Researcher: The target is the probable GTP-binding protein EngB, from bacteria.

Target sequence: MIIKDVEFIKSATKPSEYTEPLFLEVAFAGRSNVGKSSLINTLINRKSLVKTSSKPGCTQLINFFLLNGNLSLVDLPGYGYAKVSKKIRAQWGPMIERYLTVRETLRAIVLLIDMRREPQREELDLINWFTAHAIPYRIVLTKADKLSKTKQQKNISAIAKGLGMEQDRLIAFSSKTRLGRDRLWQELDTMLNP

Starting nanobody, numbered sequentially along the chain: QVQLVESGGSLVQPGGSLRLSCAASGRTSSITVMGWFRQAPGKEREFVAAISWSGGNTNYADSAKGRFTLSRDNTKNTVYLQMNSLKPDDTAVYYCAALARRGDSPYSPHEMYWGQGTQVTVSS

Predicted complex (target, then binder):
């Protein structure tokens, strides 16, 4: 993938605020602090265009970006903040479900899981949502640079078992070293051009 | 902040061709994408084609692919929609649209700006 241009388009909390559905779209989901903003910035060759998640207690937003004038990238709000109110946590599920349900140009989801952590209920629930809505997805295991190659393989095996899927369905990724960037773009191209 | 003026809409026979143009003025340096939508009587407005200002990438609705070509003039803030092999189902008001940043910051949100529309009628 050659990166020529990236623009932030807008933020949204509800369907009436979404961008016009002009281009095919990829969305990124993951737990807060999983490295989602760093991964997106690495994919688009930027240092800080995509910001980290809002501070606890702030309104969570869906952020829309346009890559090369032909691909929509969507940064979904992170889940699993330990210090948010029940009210704020209750808003995330319906917000994400509405996006996944109504967004006609959505072609793929990238679900990020920290390679050092076991998948939790939220990841399993999201995978069930994607499957139930027939939404293509890929699993990316972030922060691979924090582990030796031997530990990476051990953790990939454990995560694959926990998710009930083959190891080759999982993409090891590091924003620091750019490991997995080219493979992730290849996988995304496959899902955008079936 | 951005004004759009369409022209070129007319009556044409089935199988004919028509060229629409849209000129942008105002804060044109803030434009990221320009394109065309259309609305037939009793229907919702639908996407037709768009072109990015960076790199000139185009995107077409399925109904337009192979028949319509969107291009831009590099020296003007103008886009053109060449419509060939026109069908009665192409009858609609065609609206130019521009996606443009509201401010100068890379974090300023974009907004969609609309022209007044130009009528295209395909009738035998």
């Amino acid at each position: 993938m050659i990166i020529k241009d990236v623009e932030f388009i807008k933020s949204a909390t509800k369907p009436s605020e979404y961008t016009e559905p002009l281009f095919l779209e990829v969305a990124f989901a993951g737990r807060s602090n999983v490295g989602k903003s760093s991964l997106i910035n690495t994919l688009i060759n930027r240092k800080s265009l995509v910001k980290t998640s809002s501070k606890p207690g702030c309104t969570q937003l869906i952020n829309f970006f346009l890559l090369n004038g032909n691909l929509s990238l969507v940064d979904l709000p992170g889940y699993g903040y330990a210090k948010v109110s029940k009210k704020i946590r209750a808003q995330w599920g319906p917000m994400i479900e509405r996006y996944l349900t109504v967004r006609e140009t959505l072609r793929a989801i990238v679900l990020l899981i920290d390679m050092r952590r076991e998948p939790q209920r939220e990841e399993l629930d999201l995978i069930n949502w994607f499957t139930a809505h027939a939404i293509p997805y890929r699993i990316v295991l972030t922060k691979a640079d924090k582990l030796s190659k031997t530990k990476q393989q051990k953790n990939i095996s454990a995560i694959a078992k926990g998710l009930g899927m083959e190891q080759d369905r999982l993409i090891a990724f590091s924003s620091k070293t750019r490991l997995g960037r080219d493979r992730l773009w290849q996988e995304l191209d496959t899902m955008l051009n079936p | 902040q951005v004004q759009l003026v369409e022209s070129g809409g007319s009556l044409v026979q089935p199988g004919g061709s028509l060229r629409l143009s849209c000129a942008a003025s105002g804060r044109t340096s803030s434009i990221t994408v320009m394109g065309w939508f259309r609305q037939a009587p009793g229907k919702e407005r639908e996407f037709v084609a768009a072109i990015s200002w960076s790199g000139g990438n185009t995107n077409y609705a399925d109904s337009a692919k192979g028949r319509f070509t969107l291009s831009r003039d590099n020296t003007k803030n103008t886009v053109y929609l060449q419509m060939n092999s026109l069908k009665p189902d192409d009858t609609a008001v065609y609206y130019c649209a521009a996606l443009a940043r509201r401010g100068d910051s890379p974090y300023s949100p974009h907004e969609m700006y609309w022209g007044q529309g130009t009528q295209v009628t395909v009738s035998s």

Modeller: All structures and outcomes here are computed rather than measured, so real binding may differ.

Researcher: The binder's N57, in CDR2, hydrogen-bonds to the backbone of target N68 and rests against N70. Its Y107, in CDR3, hydrogen-bonds to target K51 and the S48 backbone and lies against L49 and K51. Does N57Y+Y107G outperform the starting design, our reference?

Modeller: No, it is predicted to underperform. Y57 touches target N68 and N70 without the hydrogen bond, and G107 only grazes F8. Losing the ring's hold on that target loop may be costly, though the changes can't be separated.

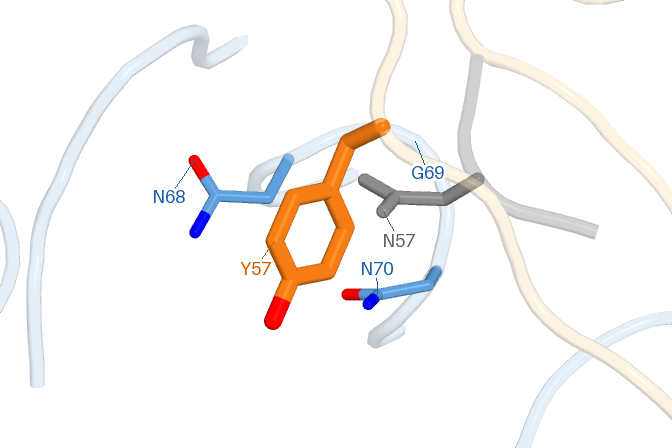
N57Y beside target N68, G69 and N70, with the old side chain gray, the new one orange and target residues blue. Dashes in these pictures mark polar contacts in a single prediction; the text follows the consensus of the predictions, so the two can differ.

Researcher: Binder S54 in CDR2 sits against target D5, while S108 in CDR3 just brushes target F8. Is S54N+S108G likely to strengthen binding?

Modeller: No, it probably weakens it greatly, and the binder can't be placed reliably. Glycine may loosen CDR3, but such light original contacts don't explain so large a loss.

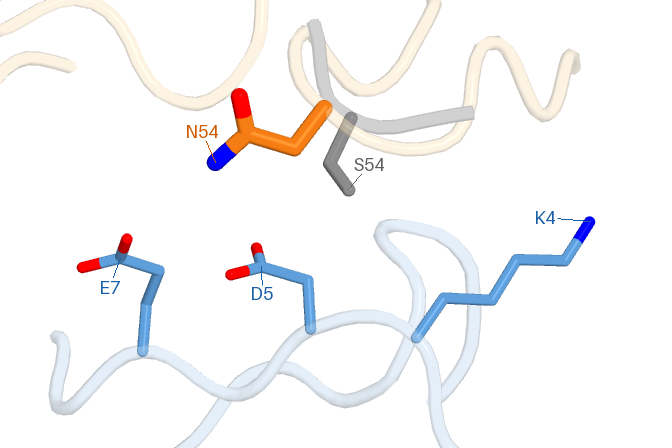
S54N overlaid on the reference pose, near target K4, D5 and E7.

Researcher: Binder Y107 meets target S48, L49 and K51, and P109, also in CDR3, leans on target K10. What does Y107F+P109M do to complex formation?

Modeller: It is predicted to be strongly disfavoured, with no dependable binding position. Phenylalanine lacks tyrosine's hydrogen-bonding hydroxyl, and methionine puts a long side chain where proline was compact. Either could be responsible.

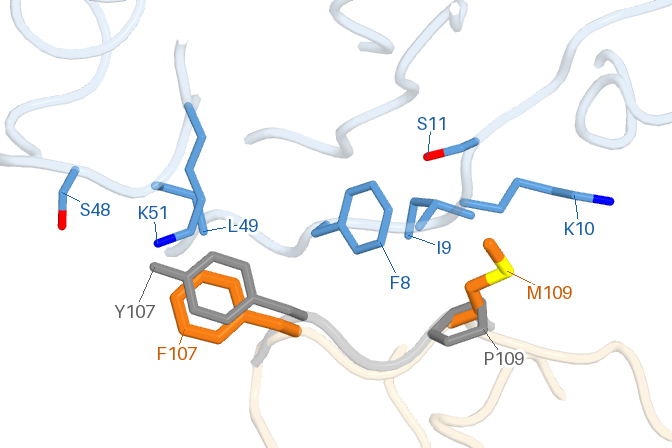
Y107F+P109M with target F8, I9, K10, S11, S48, L49 and K51.

Researcher: Next to P109 and its contact with target K10, binder H110 hydrogen-bonds to the target's F8 backbone, pairs backbone to backbone with I9 and rests on that residue. Does P109E+H110Y weaken or strengthen binding?

Modeller: It weakens predicted binding sharply, leaving the arrangement uncertain. Glutamate near a lysine looks attractive, but the larger tyrosine may disturb the close pairing with the target strand.

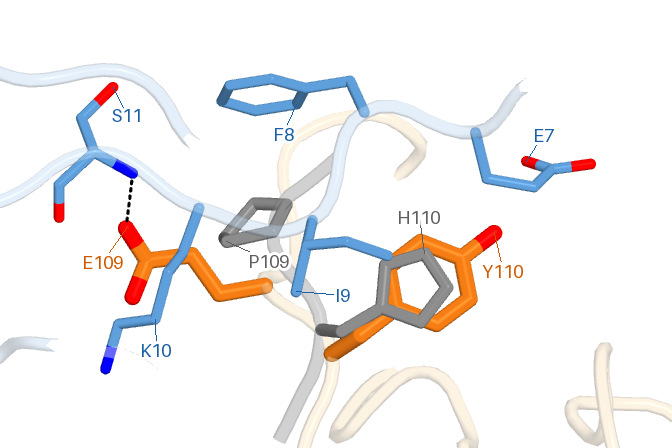
P109E+H110Y along target E7, F8, I9, K10 and S11.

Researcher: Binder T32, in CDR1, lies against target E7. Is T32V expected to increase affinity?

Modeller: No, a large decrease is expected, and no convincing complex emerges. Valine has nearly threonine's shape, with a methyl replacing the hydroxyl, which suggests that polarity matters beside this glutamate.

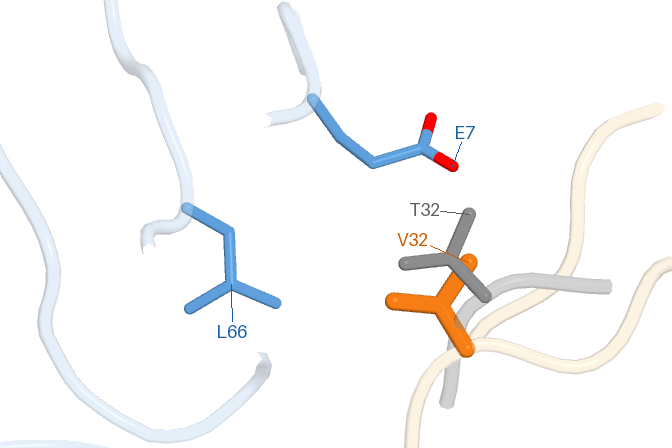
T32V beside target E7 and L66.

Researcher: Binder V33 in CDR1 touches target F23, and P109 touches target K10. What is the expected affinity change for V33F+P109I?

Modeller: A large predicted decrease, with the binder's position unresolved. Both replacements are bulkier, so crowding is plausible at either site.

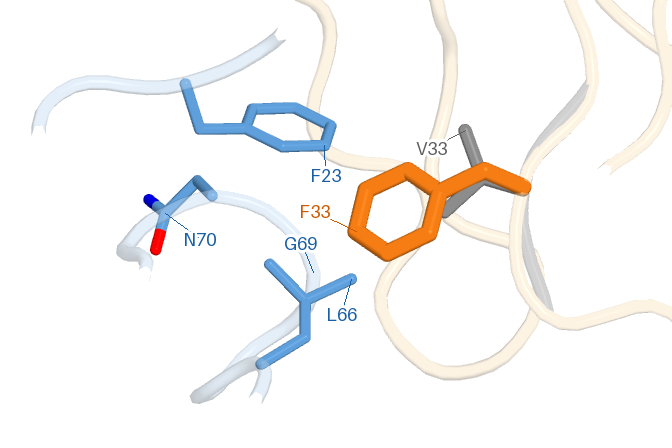
V33F overlaid on the reference pose, near target F23, L66, G69 and N70.

Researcher: Binder S52, in CDR2, sits against target G69. Does S52G outperform the reference?

Modeller: Yes, it is predicted to outperform, and it becomes the reference. G52 only skims target F23 and G69, so added contact isn't the explanation. Removing the side chain may let CDR2 settle more comfortably against the target loop.

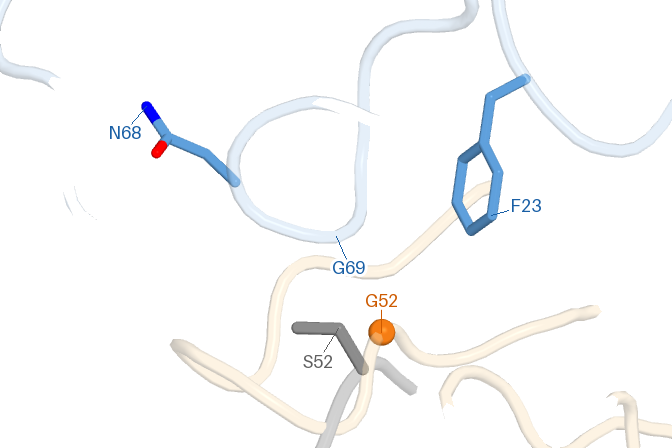
S52G near target F23, N68 and G69.

Researcher: Back at binder T32, against target E7, is T32S likely to strengthen binding?

Modeller: No, it is probably neutral, so the reference keeps T32. S32 hydrogen-bonds to target E7, as does binder H110 now, without a net gain. Given the valine result, the hydroxyl seems to matter more than the methyl.

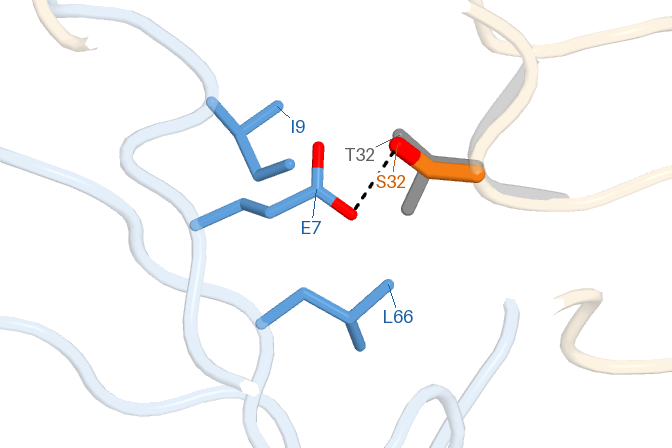
T32S with target E7, I9 and L66.

Researcher: T32 still contacts target E7, and binder P106 in CDR3 makes only glancing contact with target F8. How does T32N+P106L affect complex formation?

Modeller: It is predicted to be disfavoured, and the reference stands. N32 still meets E7, and L106 remains at the fringe of F8, so the contacts explain little. Asparagine may be a poor substitute for a small hydroxyl side chain, or losing proline may relax CDR3.

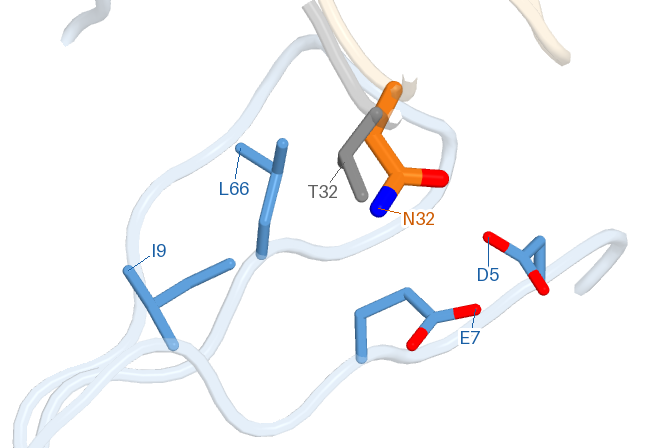
T32N with target D5, E7, I9 and L66.

Researcher: Binder S54 touches target D5, and P109 touches target K10. Does S54T+P109G weaken or strengthen binding?

Modeller: It strengthens predicted binding, and both changes join S52G in the reference. T54 lies against target K4 and D5 and hydrogen-bonds to D5. G109 gives up K10 and lightly brushes F8 and I9, while binder M112 gains target L22 and framework W114 gains target E20. A better CDR2 fit or a reseated CDR3 could each contribute.

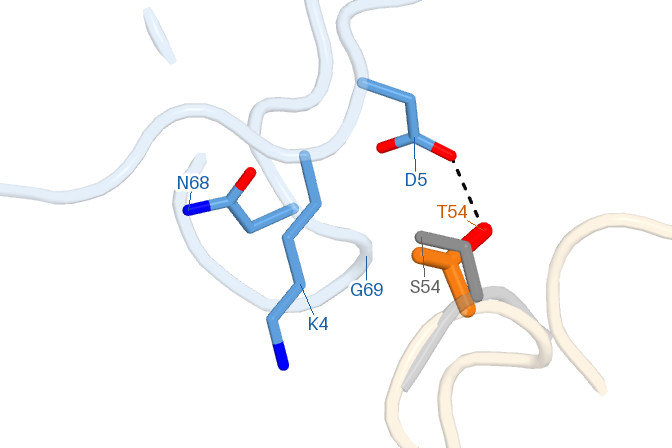
S54T with target K4, D5, N68 and G69.

Researcher: Binder T54 now meets target K4 and hydrogen-bonds to D5, while N57 touches just N70. Is T54K+N57Y expected to increase affinity?

Modeller: No, a large decrease is expected. K54 forms a salt bridge with target D5 but loses K4, Y57 touches N68 and N70, and binder V33 loses target L22. The new lysine may sit poorly near the like-charged K4. A salt bridge evidently doesn't guarantee a better prediction.

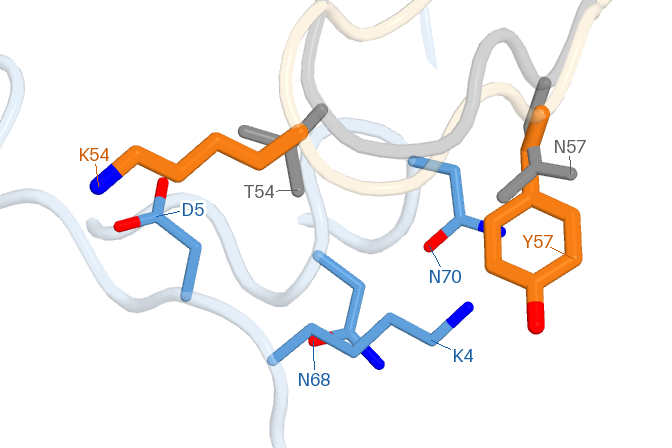
T54K+N57Y with target K4, D5, N68 and N70.

Researcher: Binder N57 rests on target N70, and G109 is in faint contact with target F8 and I9. What affinity change is expected for N57Y+G109P?

Modeller: A large predicted decrease. Y57 reaches target K4, N68 and N70, and the restored proline regains K10. However, binder V33 and A50 lose target L22, and framework F37 loses E20. Proline may tilt the binder away from that loop, although the tyrosine could share the blame.

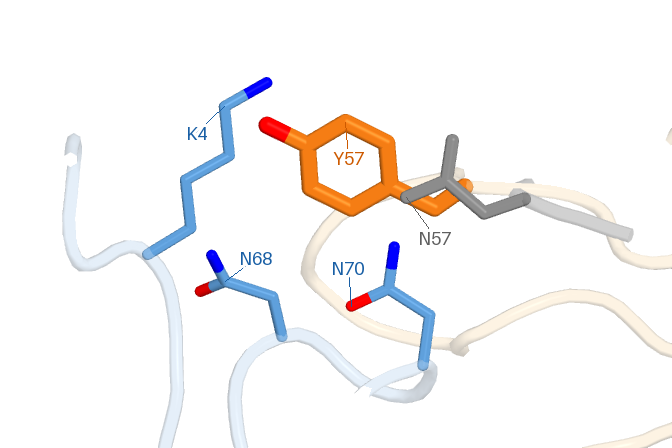
N57Y with target K4, N68 and N70.

Researcher: Binder G55, in CDR2, has no consistent target contact, and N57 touches target N70. Does G55Y+N57Y outperform the reference?

Modeller: Yes, it is predicted to outperform, and both tyrosines are carried forward. Y55 lies against target K4, D5 and N68, hydrogen-bonding to D5 and the K4 backbone. Y57 hydrogen-bonds to K4 and touches N68 and N70, while binder T54 loses K4 and D5. Tyrosine offers a broad ring and a hydroxyl, which plausibly suits this polar patch. Y57 also appears in poorer variants, so its value may depend on its partners.

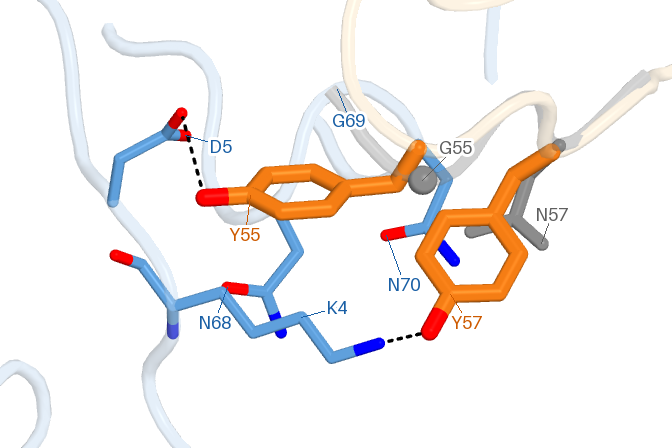
G55Y+N57Y with target K4, D5, N68, G69 and N70.

Researcher: Binder G109 skims target F8 and I9. H110 touches target E7 and I9 and hydrogen-bonds to the F8 and I9 backbone. Is G109P+H110Y likely to strengthen binding?

Modeller: No, it probably weakens it severely, and the complex becomes too uncertain to describe. Both variants containing H110Y fare badly, consistent with histidine fitting this strand edge, but both also alter position 109.

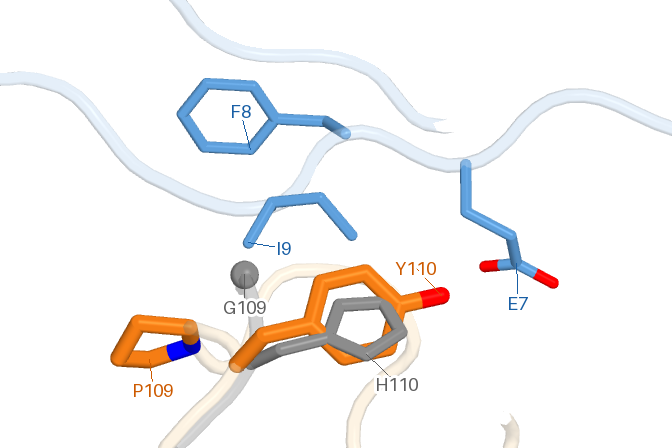
G109P+H110Y overlaid on the reference pose, beside target E7, F8 and I9.

Researcher: Binder V33 lies against target L22 and F23. What is predicted for complex formation with V33A?

Modeller: It is predicted to be disfavoured, so valine stays. A33 keeps F23 but loses L22. Binder L99 picks up L22, while Y57 loses target N68. Alanine seems too small to cover this hydrophobic pair.

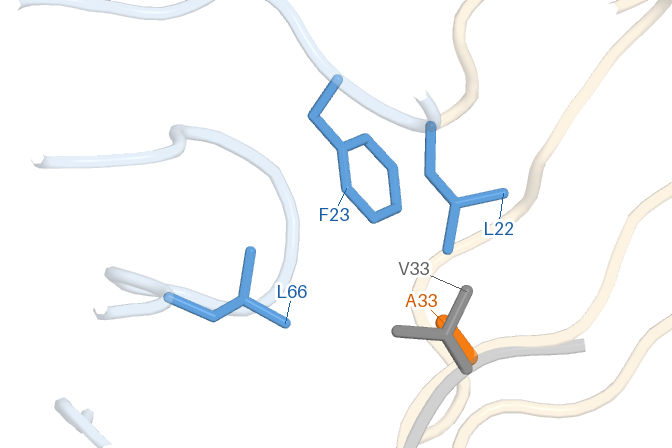
V33A with target L22, F23 and L66.

Researcher: Binder L99, in CDR3, rests on target I9. Does L99Y weaken or strengthen binding?

Modeller: It weakens predicted binding greatly, with no trustworthy placement of the binder. Leucine is a natural hydrophobic partner for isoleucine, and tyrosine is probably too large or too polar for this space.

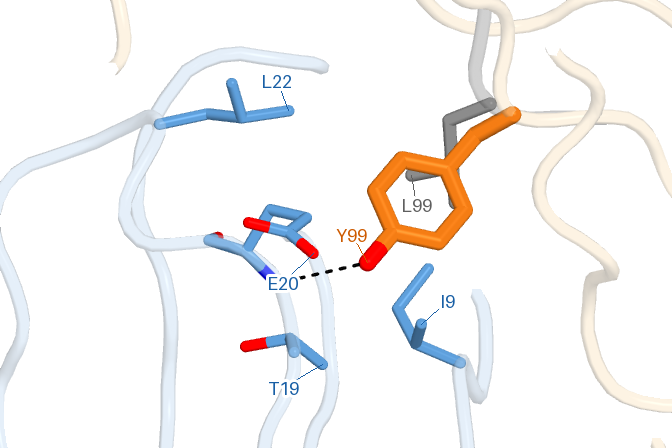
L99Y with target I9, T19, E20 and L22.

Researcher: Which design comes out best overall?

Modeller: The one carrying S52G+S54T+G55Y+N57Y+P109G. It is predicted to bind far better than the start, with a confidently modelled interface.

Its sequence: QVQLVESGGSLVQPGGSLRLSCAASGRTSSITVMGWFRQAPGKEREFVAAIGWTYGYTNYADSAKGRFTLSRDNTKNTVYLQMNSLKPDDTAVYYCAALARRGDSPYSGHEMYWGQGTQVTVSS

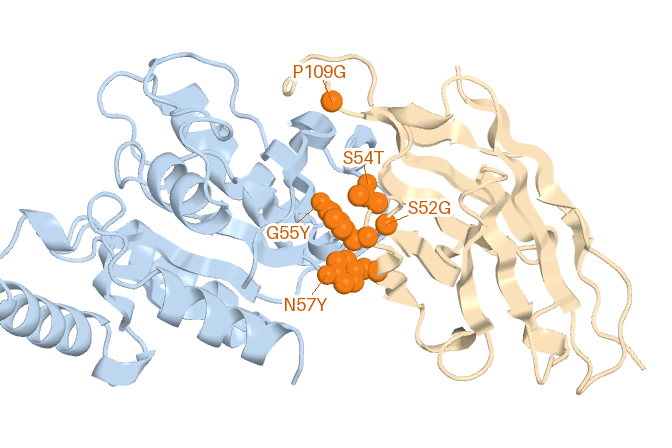
The whole final complex, with the target pale blue, the binder pale orange and side chains that differ from the start as orange spheres.

Researcher: What does this target want from a binder?

Modeller: The predictions favour a snug hydrophobic cover over target L22 and F23, supplied by binder V33, F37, F47 and A50, with N59 hydrogen-bonding to the L22 backbone. Neighbouring target E20 takes a salt bridge from framework R45 and contacts from binder F37, M112 and W114.

Along the target strand from E7 to I9, they favour binder H110 for backbone pairing, leucine at 99 against I9, R101 for a salt bridge with E7, and a small hydroxyl side chain at 32. Binder Y107 stays against target K51. The polar patch of target K4, D5, N68 and N70 suits binder tyrosines at 55 and 57 together. Glycine is favoured at 52 and, introduced alongside T54, at 109.

The clearest changes to avoid, each disfavoured on its own, are valine at binder 32, alanine at 33 and tyrosine at 99. On the weaker evidence of paired changes, the predictions also discourage phenylalanine at 33, asparagine or lysine at 54, larger residues at 109, and replacing Y107 or H110.